# Changing a minibinder against a Streptomyces barnase inhibitor

The target is a barnase inhibitor from an unclassified Streptomyces, or possibly one domain of it.

Target sequence: MTGATPEPGPHTATLHLDGVSDRAGFLDRCATDLGLPDWFGRNWDALADCLIDLSWWGEPTGYVLRVRGWAAFRKAAPEAAETAAAVLEDALAYWADSDTPLTVVYDPAD

Starting binder sequence: MIRIEREKRMIRIFYVDDNGDEWLSRLYRFRYKGKDDWIYVRSLYKIVNGKRVFIEYKRRIIR

Co-folded model of the target and the binder:
Amino acid sequence: MTGATPEPGPHTATLHLDGVSDRAGFLDRCATDLGLPDWFGRNWDALADCLIDLSWWGEPTGYVLRVRGWAAFRKAAPEAAETAAAVLEDALAYWADSDTPLTVVYDPAD
Amino acid sequence: MIRIEREKRMIRIFYVDDNGDEWLSRLYRFRYKGKDDWIYVRSLYKIVNGKRVFIEYKRRIIR
Repeated sequence: MTGATPEPGPHTATLHLDGVSDRAGFLDRCATDLGLPDWFGRNWDALADCLIDLSWWGEPTGYVLRVRGWAAFRKAAPEAAETAAAVLEDALAYWADSDTPLTVVYDPAD
Repeated sequence: MIRIEREKRMIRIFYVDDNGDEWLSRLYRFRYKGKDDWIYVRSLYKIVNGKRVFIEYKRRIIR
């Protein structure tokens, strides 16, 4: 038993990409579904900077990001999906060196 | 004026320029795709009425 007041476990958030067909739609869903702060600038670089912060999610033991509808999004907007994947990969690398790792789970195509 | 806050994995630099504008620079690094290379990041925000406004993000791979 520790003297701290730990969170019950990892923080889980779900990114819903149903109906998303371009960059702007993806970034809007990130803002709403991930509860990004009002200083989120709605561009890829700003998203990258938000994803290495996550302070608005409290102090969990780790992070789980579920991505629903990825396959359809990638098919509809392959270039945006490529960039989004690269941004997510950087965030994964950032958190992998920490005590609170980030895990990304892609649900099967709907 | 310069104020530096250090955290485990990030440095925040708050300063006021000659025009009286307030800024926040965030500095951090991580390993590039699990390799020996490092990615160094600097993001910059202007503080307007107590709120951050995203200005720029610079990313460099140092080998």

Every structure and outcome here is computational: a prediction, not an assay, decides how each variant fares.

## R9Y/S43K/R52W

In terms of predicted binding, R9Y/S43K/R52W makes the binder far inferior to the starting design. Originally, the binder's loop residue R9 hydrogen-bonds to the backbone of target Y94, while on the strands S43 hydrogen-bonds to target D49 and R52 rests against target W39. The variant cannot be placed reliably. Crowding from a long lysine in place of serine is one possibility, but any of the three changes could be responsible.

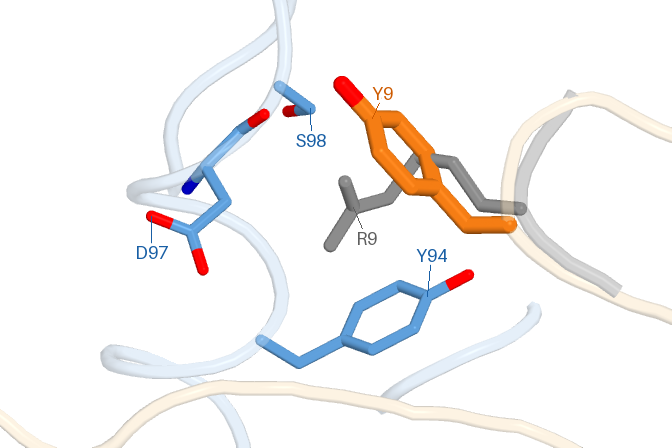
R9Y is overlaid on the earlier pose near target Y94, D97 and S98, with the old side chain gray, the new one orange and target residues blue. The close-ups each come from a single predicted structure, whose polar contacts are dashed; the text follows the consensus of the predictions, so the two can differ.

## R9E/K33R

Following R9E/K33R, the modelled complex shows impaired binding relative to the start, and its arrangement is uncertain. Binder K33, in a loop, only grazes target E89 and A93, and arginine preserves its charge. R9E is the likelier cause, since it puts a negative charge where the binder lay against the acidic target D97.

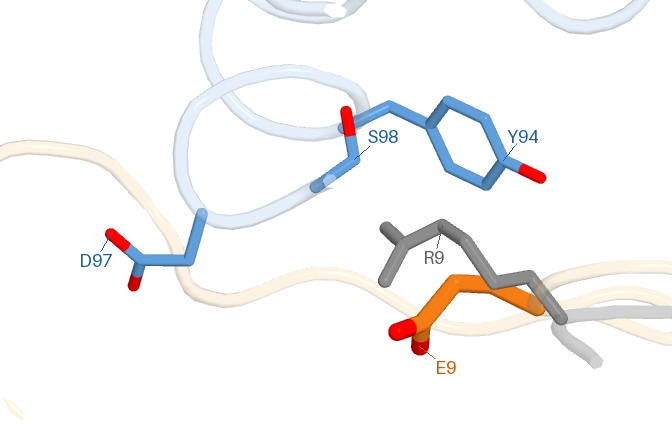
R9E is shown with target Y94, D97 and S98.

## R26Y/F30W

R26Y/F30W is predicted to give a much looser binder than the start. Both positions lie on binder strand 3, where R26 forms salt bridges with target D49 and D53, and F30 lies against target D90, A93 and Y94. Tyrosine removes a charge and tryptophan adds bulk, but no dependable structure emerges to show which matters.

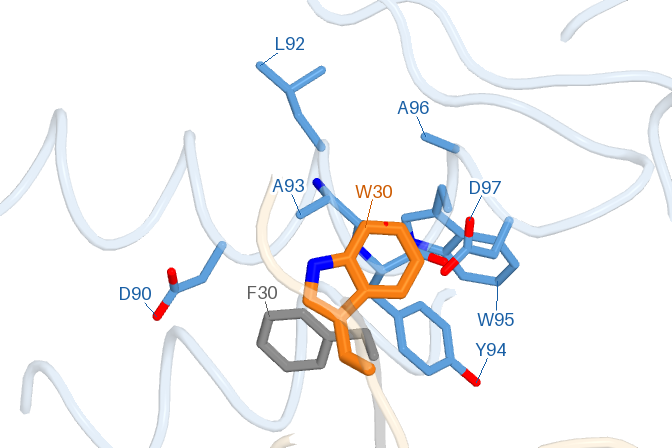
F30W is overlaid on the earlier pose near target D90, A93 and Y94.

## R9T/R26H

For binding the target, R9T/R26H is expected to leave the binder far inferior to the start. Two long, positive side chains become shorter and largely neutral. They may fail to replace the contacts of binder R9 around target Y94, or of binder R26 with target D49 and D53, though the new complex is too uncertain to tell.

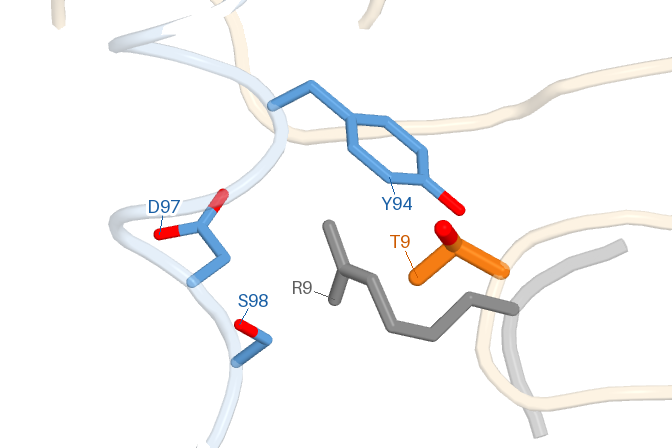
R9T is overlaid on the earlier pose near target Y94, D97 and S98.

## F30K/K33Y

After F30K/K33Y, computed binding is severely impaired compared with the start, and the binder has no clear placement. Lysine at binder position 30 might seem a good partner for target D90, but it gives up the ring that covers target A93 and Y94. Losing that nonpolar contact is a plausible cause, although the tyrosine in the adjoining loop may contribute.

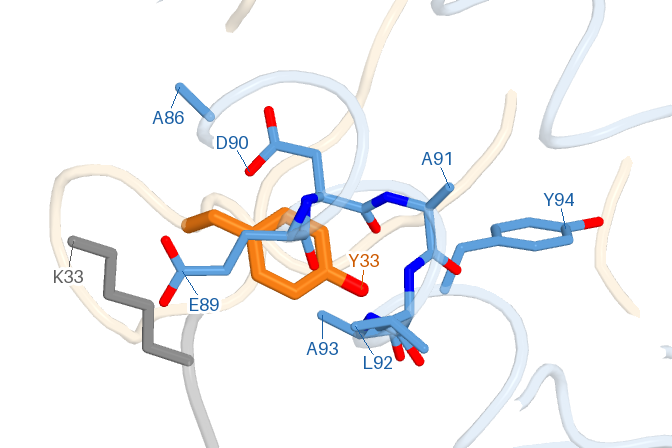
K33Y is overlaid on the earlier pose near target E89, D90 and A93.

## R26A/R31E/F54W

R26A/R31E/F54W makes a far looser binder in the prediction, so the start remains the best design so far. Alanine cannot keep the salt bridges to target D49 and D53. R31E places an acid in a loop that skims target D97, and F54W enlarges a strand 5 ring beside target D45 and A46. Each could hurt, and there is no trustworthy structure to inspect.

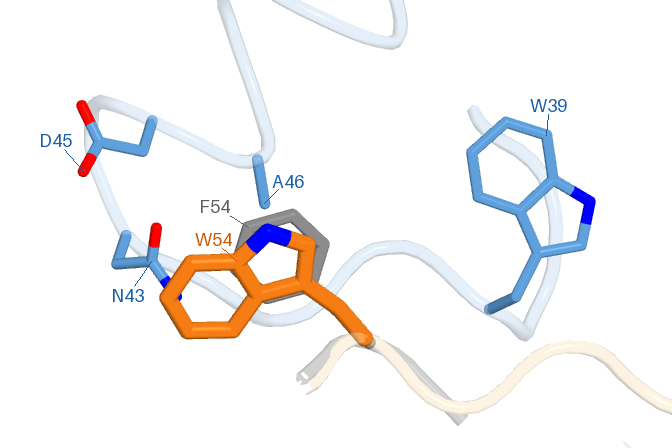
F54W is overlaid on the earlier pose near target W39, D45 and A46.

## R52Y/Y57R

In predicted binding, R52Y/Y57R makes the binder superior to the start, and both strand 5 changes are carried forward. Binder Y52 lies against target W39, as the arginine did. Binder R57 keeps the tyrosine's contacts with target D45 and A48 and adds salt bridges to D45 and D49. Elsewhere, binder Y32 gains a hydrogen bond to the backbone of target D90. Matching positive charge to an acidic helix is an appealing explanation, though this variant does not separate the two changes.

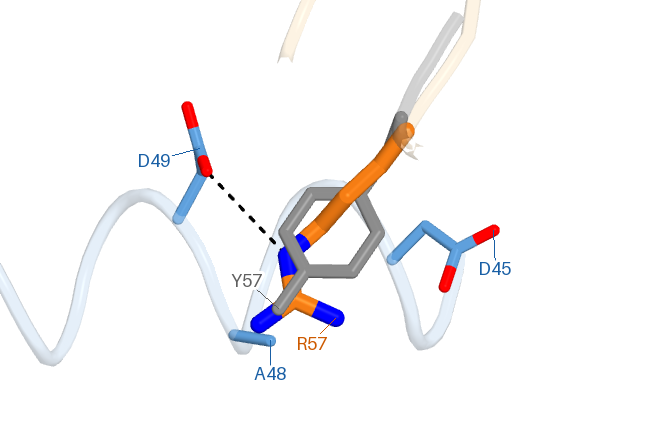
Y57R is shown with target D45, A48 and D49.

## R9N/Y32K/R57Y

Following R9N/Y32K/R57Y, modelled binding is impaired relative to the best design so far. Binder N9 hydrogen-bonds to target D97 but loses the arginine's hold on target Y94, and binder K8 switches its salt bridge from target D99 to D97. In another loop, Y32K trades packing against target E89 and A93, plus hydrogen bonds to D90, for a salt bridge to D90. R57Y removes the salt bridges to target D45 and D49. The new contacts apparently do not cover these losses.

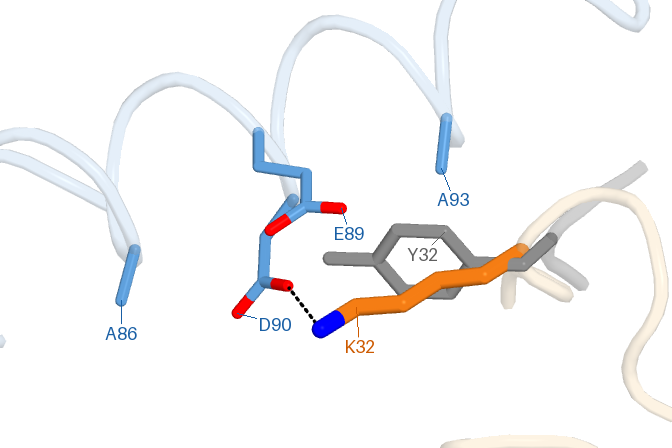
Y32K is shown with target E89, D90 and A93.

## R9N/R29Y

R9N/R29Y is expected to bind more loosely than the best design so far. Binder position 29, on strand 3, only brushes target Y94 with either side chain. R9N again exchanges contacts with target Y94 and S98 for a hydrogen bond to D97, and binder K8 loses its salt bridge to target D99. The loop therefore looks the likelier source of the decline.

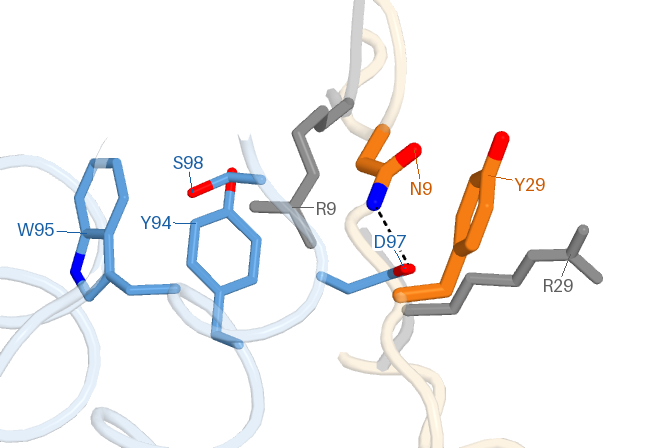
R9N/R29Y is shown with target Y94, D97 and S98.

## R9N/Y52R

As modelled, R9N/Y52R makes the binder inferior to the best design so far. The restored binder R52 stays against target W39 and adds a salt bridge to target D53. However, binder N9 again reaches target D97 instead of Y94, binder K8 moves from target D99 to D97, and binder Y32 loses its bond to the backbone of target D90. An added salt bridge does not guarantee a net gain.

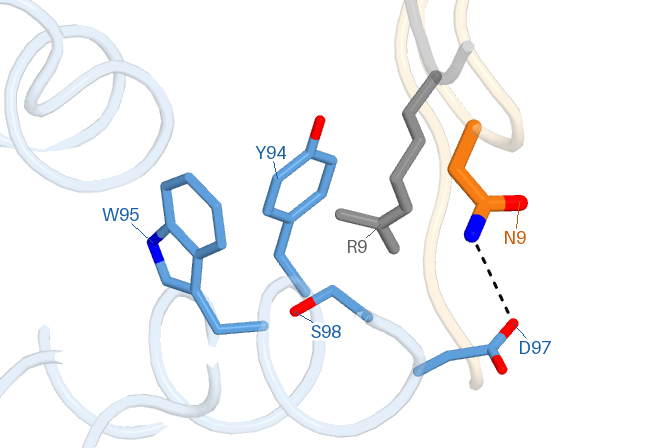
R9N is shown with target Y94, D97 and S98.

## R9N/R26Y/Y52R

Following R9N/R26Y/Y52R, the complex shows improved predicted binding, and this variant becomes the best design so far. Binder Y26 gives up the arginine's salt bridges, lies across target D49, I52 and D53, and hydrogen-bonds to D53. Binder R12 now pairs with target D53, and binder Y45 settles against target D49. Binder N9 and M10 touch target Y94, with N9 also hydrogen-bonding to target D97, while binder R52 stays on target W39. Some contacts lapse, including binder F54 with target A46.

Only R26Y separates this variant from the previous one, so it earns the credit in this setting. The ring probably adds packing while R12 takes over some of the charge pairing. The poor showing of R26Y/F30W may thus reflect the tryptophan or the different surrounding sequence.

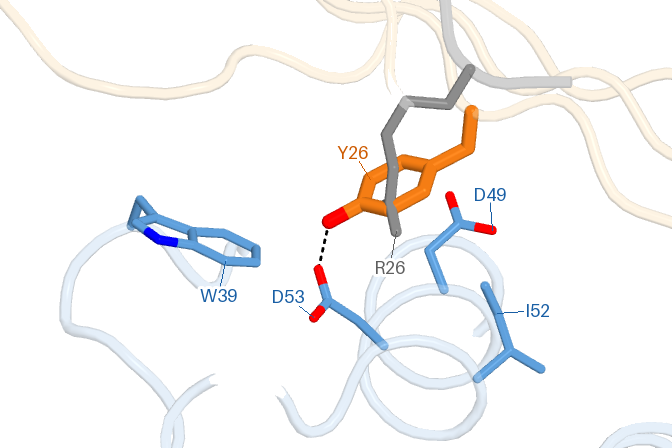
R26Y is shown with target D49, I52 and D53.

## M10R/Y26R/R59E

M10R/Y26R/R59E is predicted to bind far more loosely than the best design so far, with no reliable arrangement. M10R puts a charge where the binder's loop meets target I52 and Y94, and Y26R removes the newly gained ring. On strand 5, R59E turns the salt-bridge partner of target D90 into a like charge. Lost packing and repulsion may both contribute.

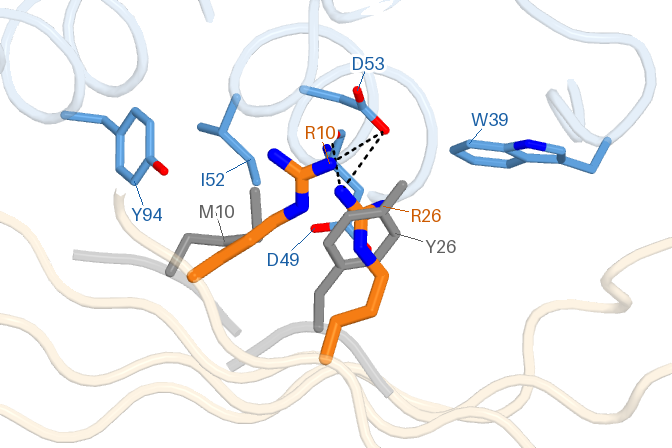
Y26R and M10R are shown with target D49, I52, D53 and Y94.

## R29Y/Y40F

In terms of computed binding, R29Y/Y40F leaves the binder on par with the best design so far, and it is not kept. Binder position 29 still only skims target Y94, and position 40, on strand 4, has no consistent target contact before or after. A few contacts disappear elsewhere, including the salt bridge from binder R57 to target D45, so the contacts do not fully explain the tie.

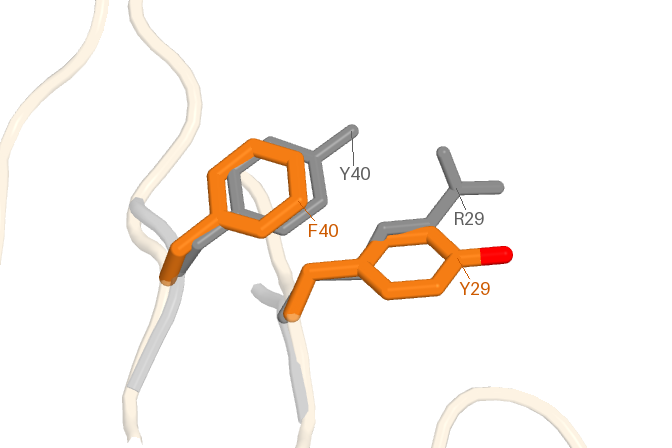
R29Y/Y40F is shown with no target residue near enough to draw.

## R12K/F30Q

After R12K/F30Q, predicted binding is greatly impaired relative to the best design so far. On binder strand 2, lysine preserves the salt bridge to target D53. Binder Q30, however, touches only target Y94, losing D90 and A93, and binder N9, M10 and Y26 also shed contacts. A polar amide seems a poor cover for the methyl group of target A93, although R12K may share the blame.

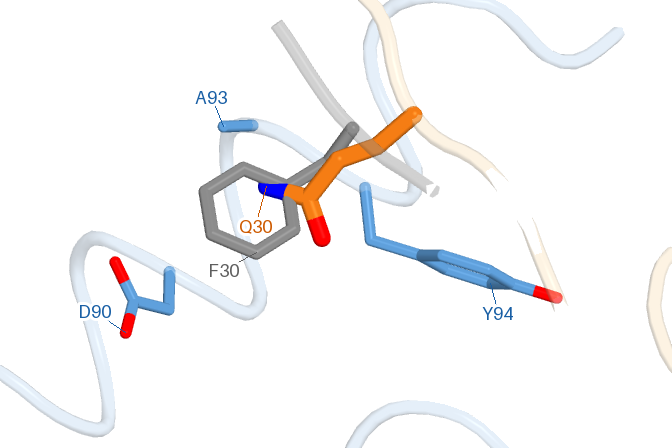
F30Q is shown with target D90, A93 and Y94.

## K8Y/F30Y

K8Y/F30Y is expected to make a looser binder than the best design so far. In the binder's loop, K8Y replaces a salt bridge to target D97 with packing against target Y94, W95 and S98 and a hydrogen bond to the S98 backbone. Binder Y30 keeps the phenylalanine's contacts and adds a hydrogen bond to target D90. These gains do not explain the decline. The lost charge may matter, as may binder Y26 leaving target I52 or the cost of stripping water from a hydroxyl.

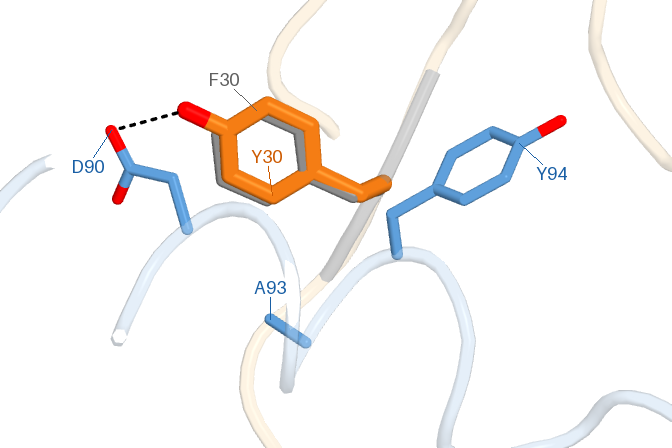
F30Y is shown with target D90, A93 and Y94.

## M10R/Y26R/R57Y

In modelled binding, M10R/Y26R/R57Y is far inferior to the best design so far, and the binder's placement is unresolved. The changes remove the methionine and tyrosine that meet target I52, along with the arginine that pairs with target D45 and D49. Both variants containing M10R/Y26R fare very poorly, which casts suspicion on that pair, but each also sacrifices a salt-bridging arginine.

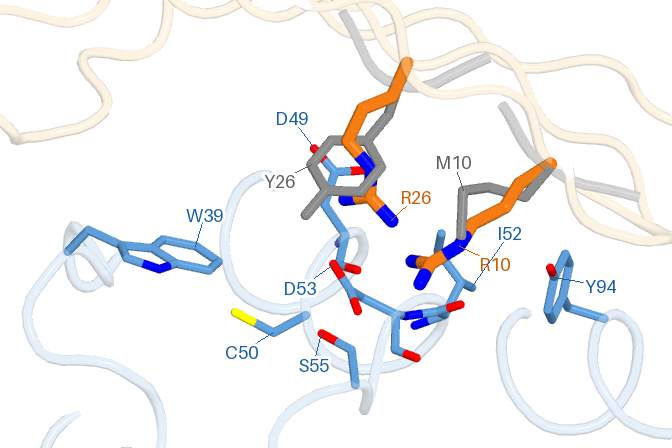
Y26R and M10R are overlaid on the earlier pose near target D49, I52, D53 and Y94.

## F30L/D36K

Following F30L/D36K, the complex shows improved predicted binding over the best design so far, and both changes are kept. Binder L30 still covers target D90, A93 and Y94 with a smaller nonpolar side chain. Binder W38 gains contact with target D97 and binder K8 pairs with target D99, while binder N9 loses its bond to the backbone of target D97. Loop position 36 has no lasting target contact either way, but lysine could favor an acidic target from a distance. Either change may account for the gain.

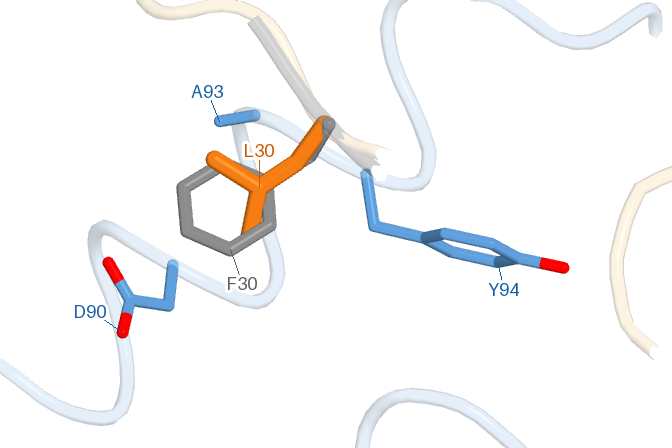
F30L is shown with target D90, A93 and Y94.

## R9N/R26Y/F30L/D36K/Y57R

The best design overall carries these five changes. Its interface is confidently modelled, and it is predicted to bind far better than the start.

Final binder sequence: MIRIEREKNMIRIFYVDDNGDEWLSYLYRLRYKGKKDWIYVRSLYKIVNGKRVFIERKRRIIR

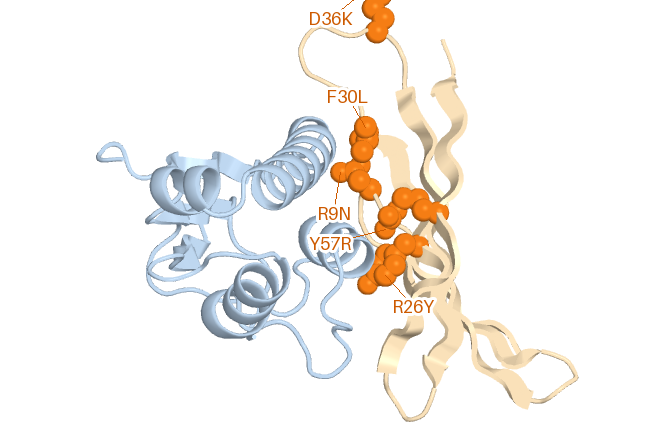
The final complex is shown with the target pale blue, the binder pale orange and the side chains that differ from the start as orange spheres.

## What this target wants from a binder

The predictions favor positive side chains facing the target's acids: binder R57 at target D45 and D49, R12 at D53, R59 at D90 and K8 at D99. Binder Y28, S43 and Y45 add hydrogen bonds to target D49, while binder K51 and R52 lie against target W39.

They also favor close packing between those charge pairs. In the later designs, tyrosine suits binder position 26 better than arginine, and binder M10 meets target Y94. Position 30 does best with a nonpolar leucine or phenylalanine against target A93 and Y94.

The predictions discourage lysine, glutamine, tyrosine or tryptophan at binder position 30, alanine or histidine at 26, arginine at 10, a return to tyrosine at 57, and acids at 9, 31 or 59. Each of these appears only alongside other changes, so its individual cost remains an inference.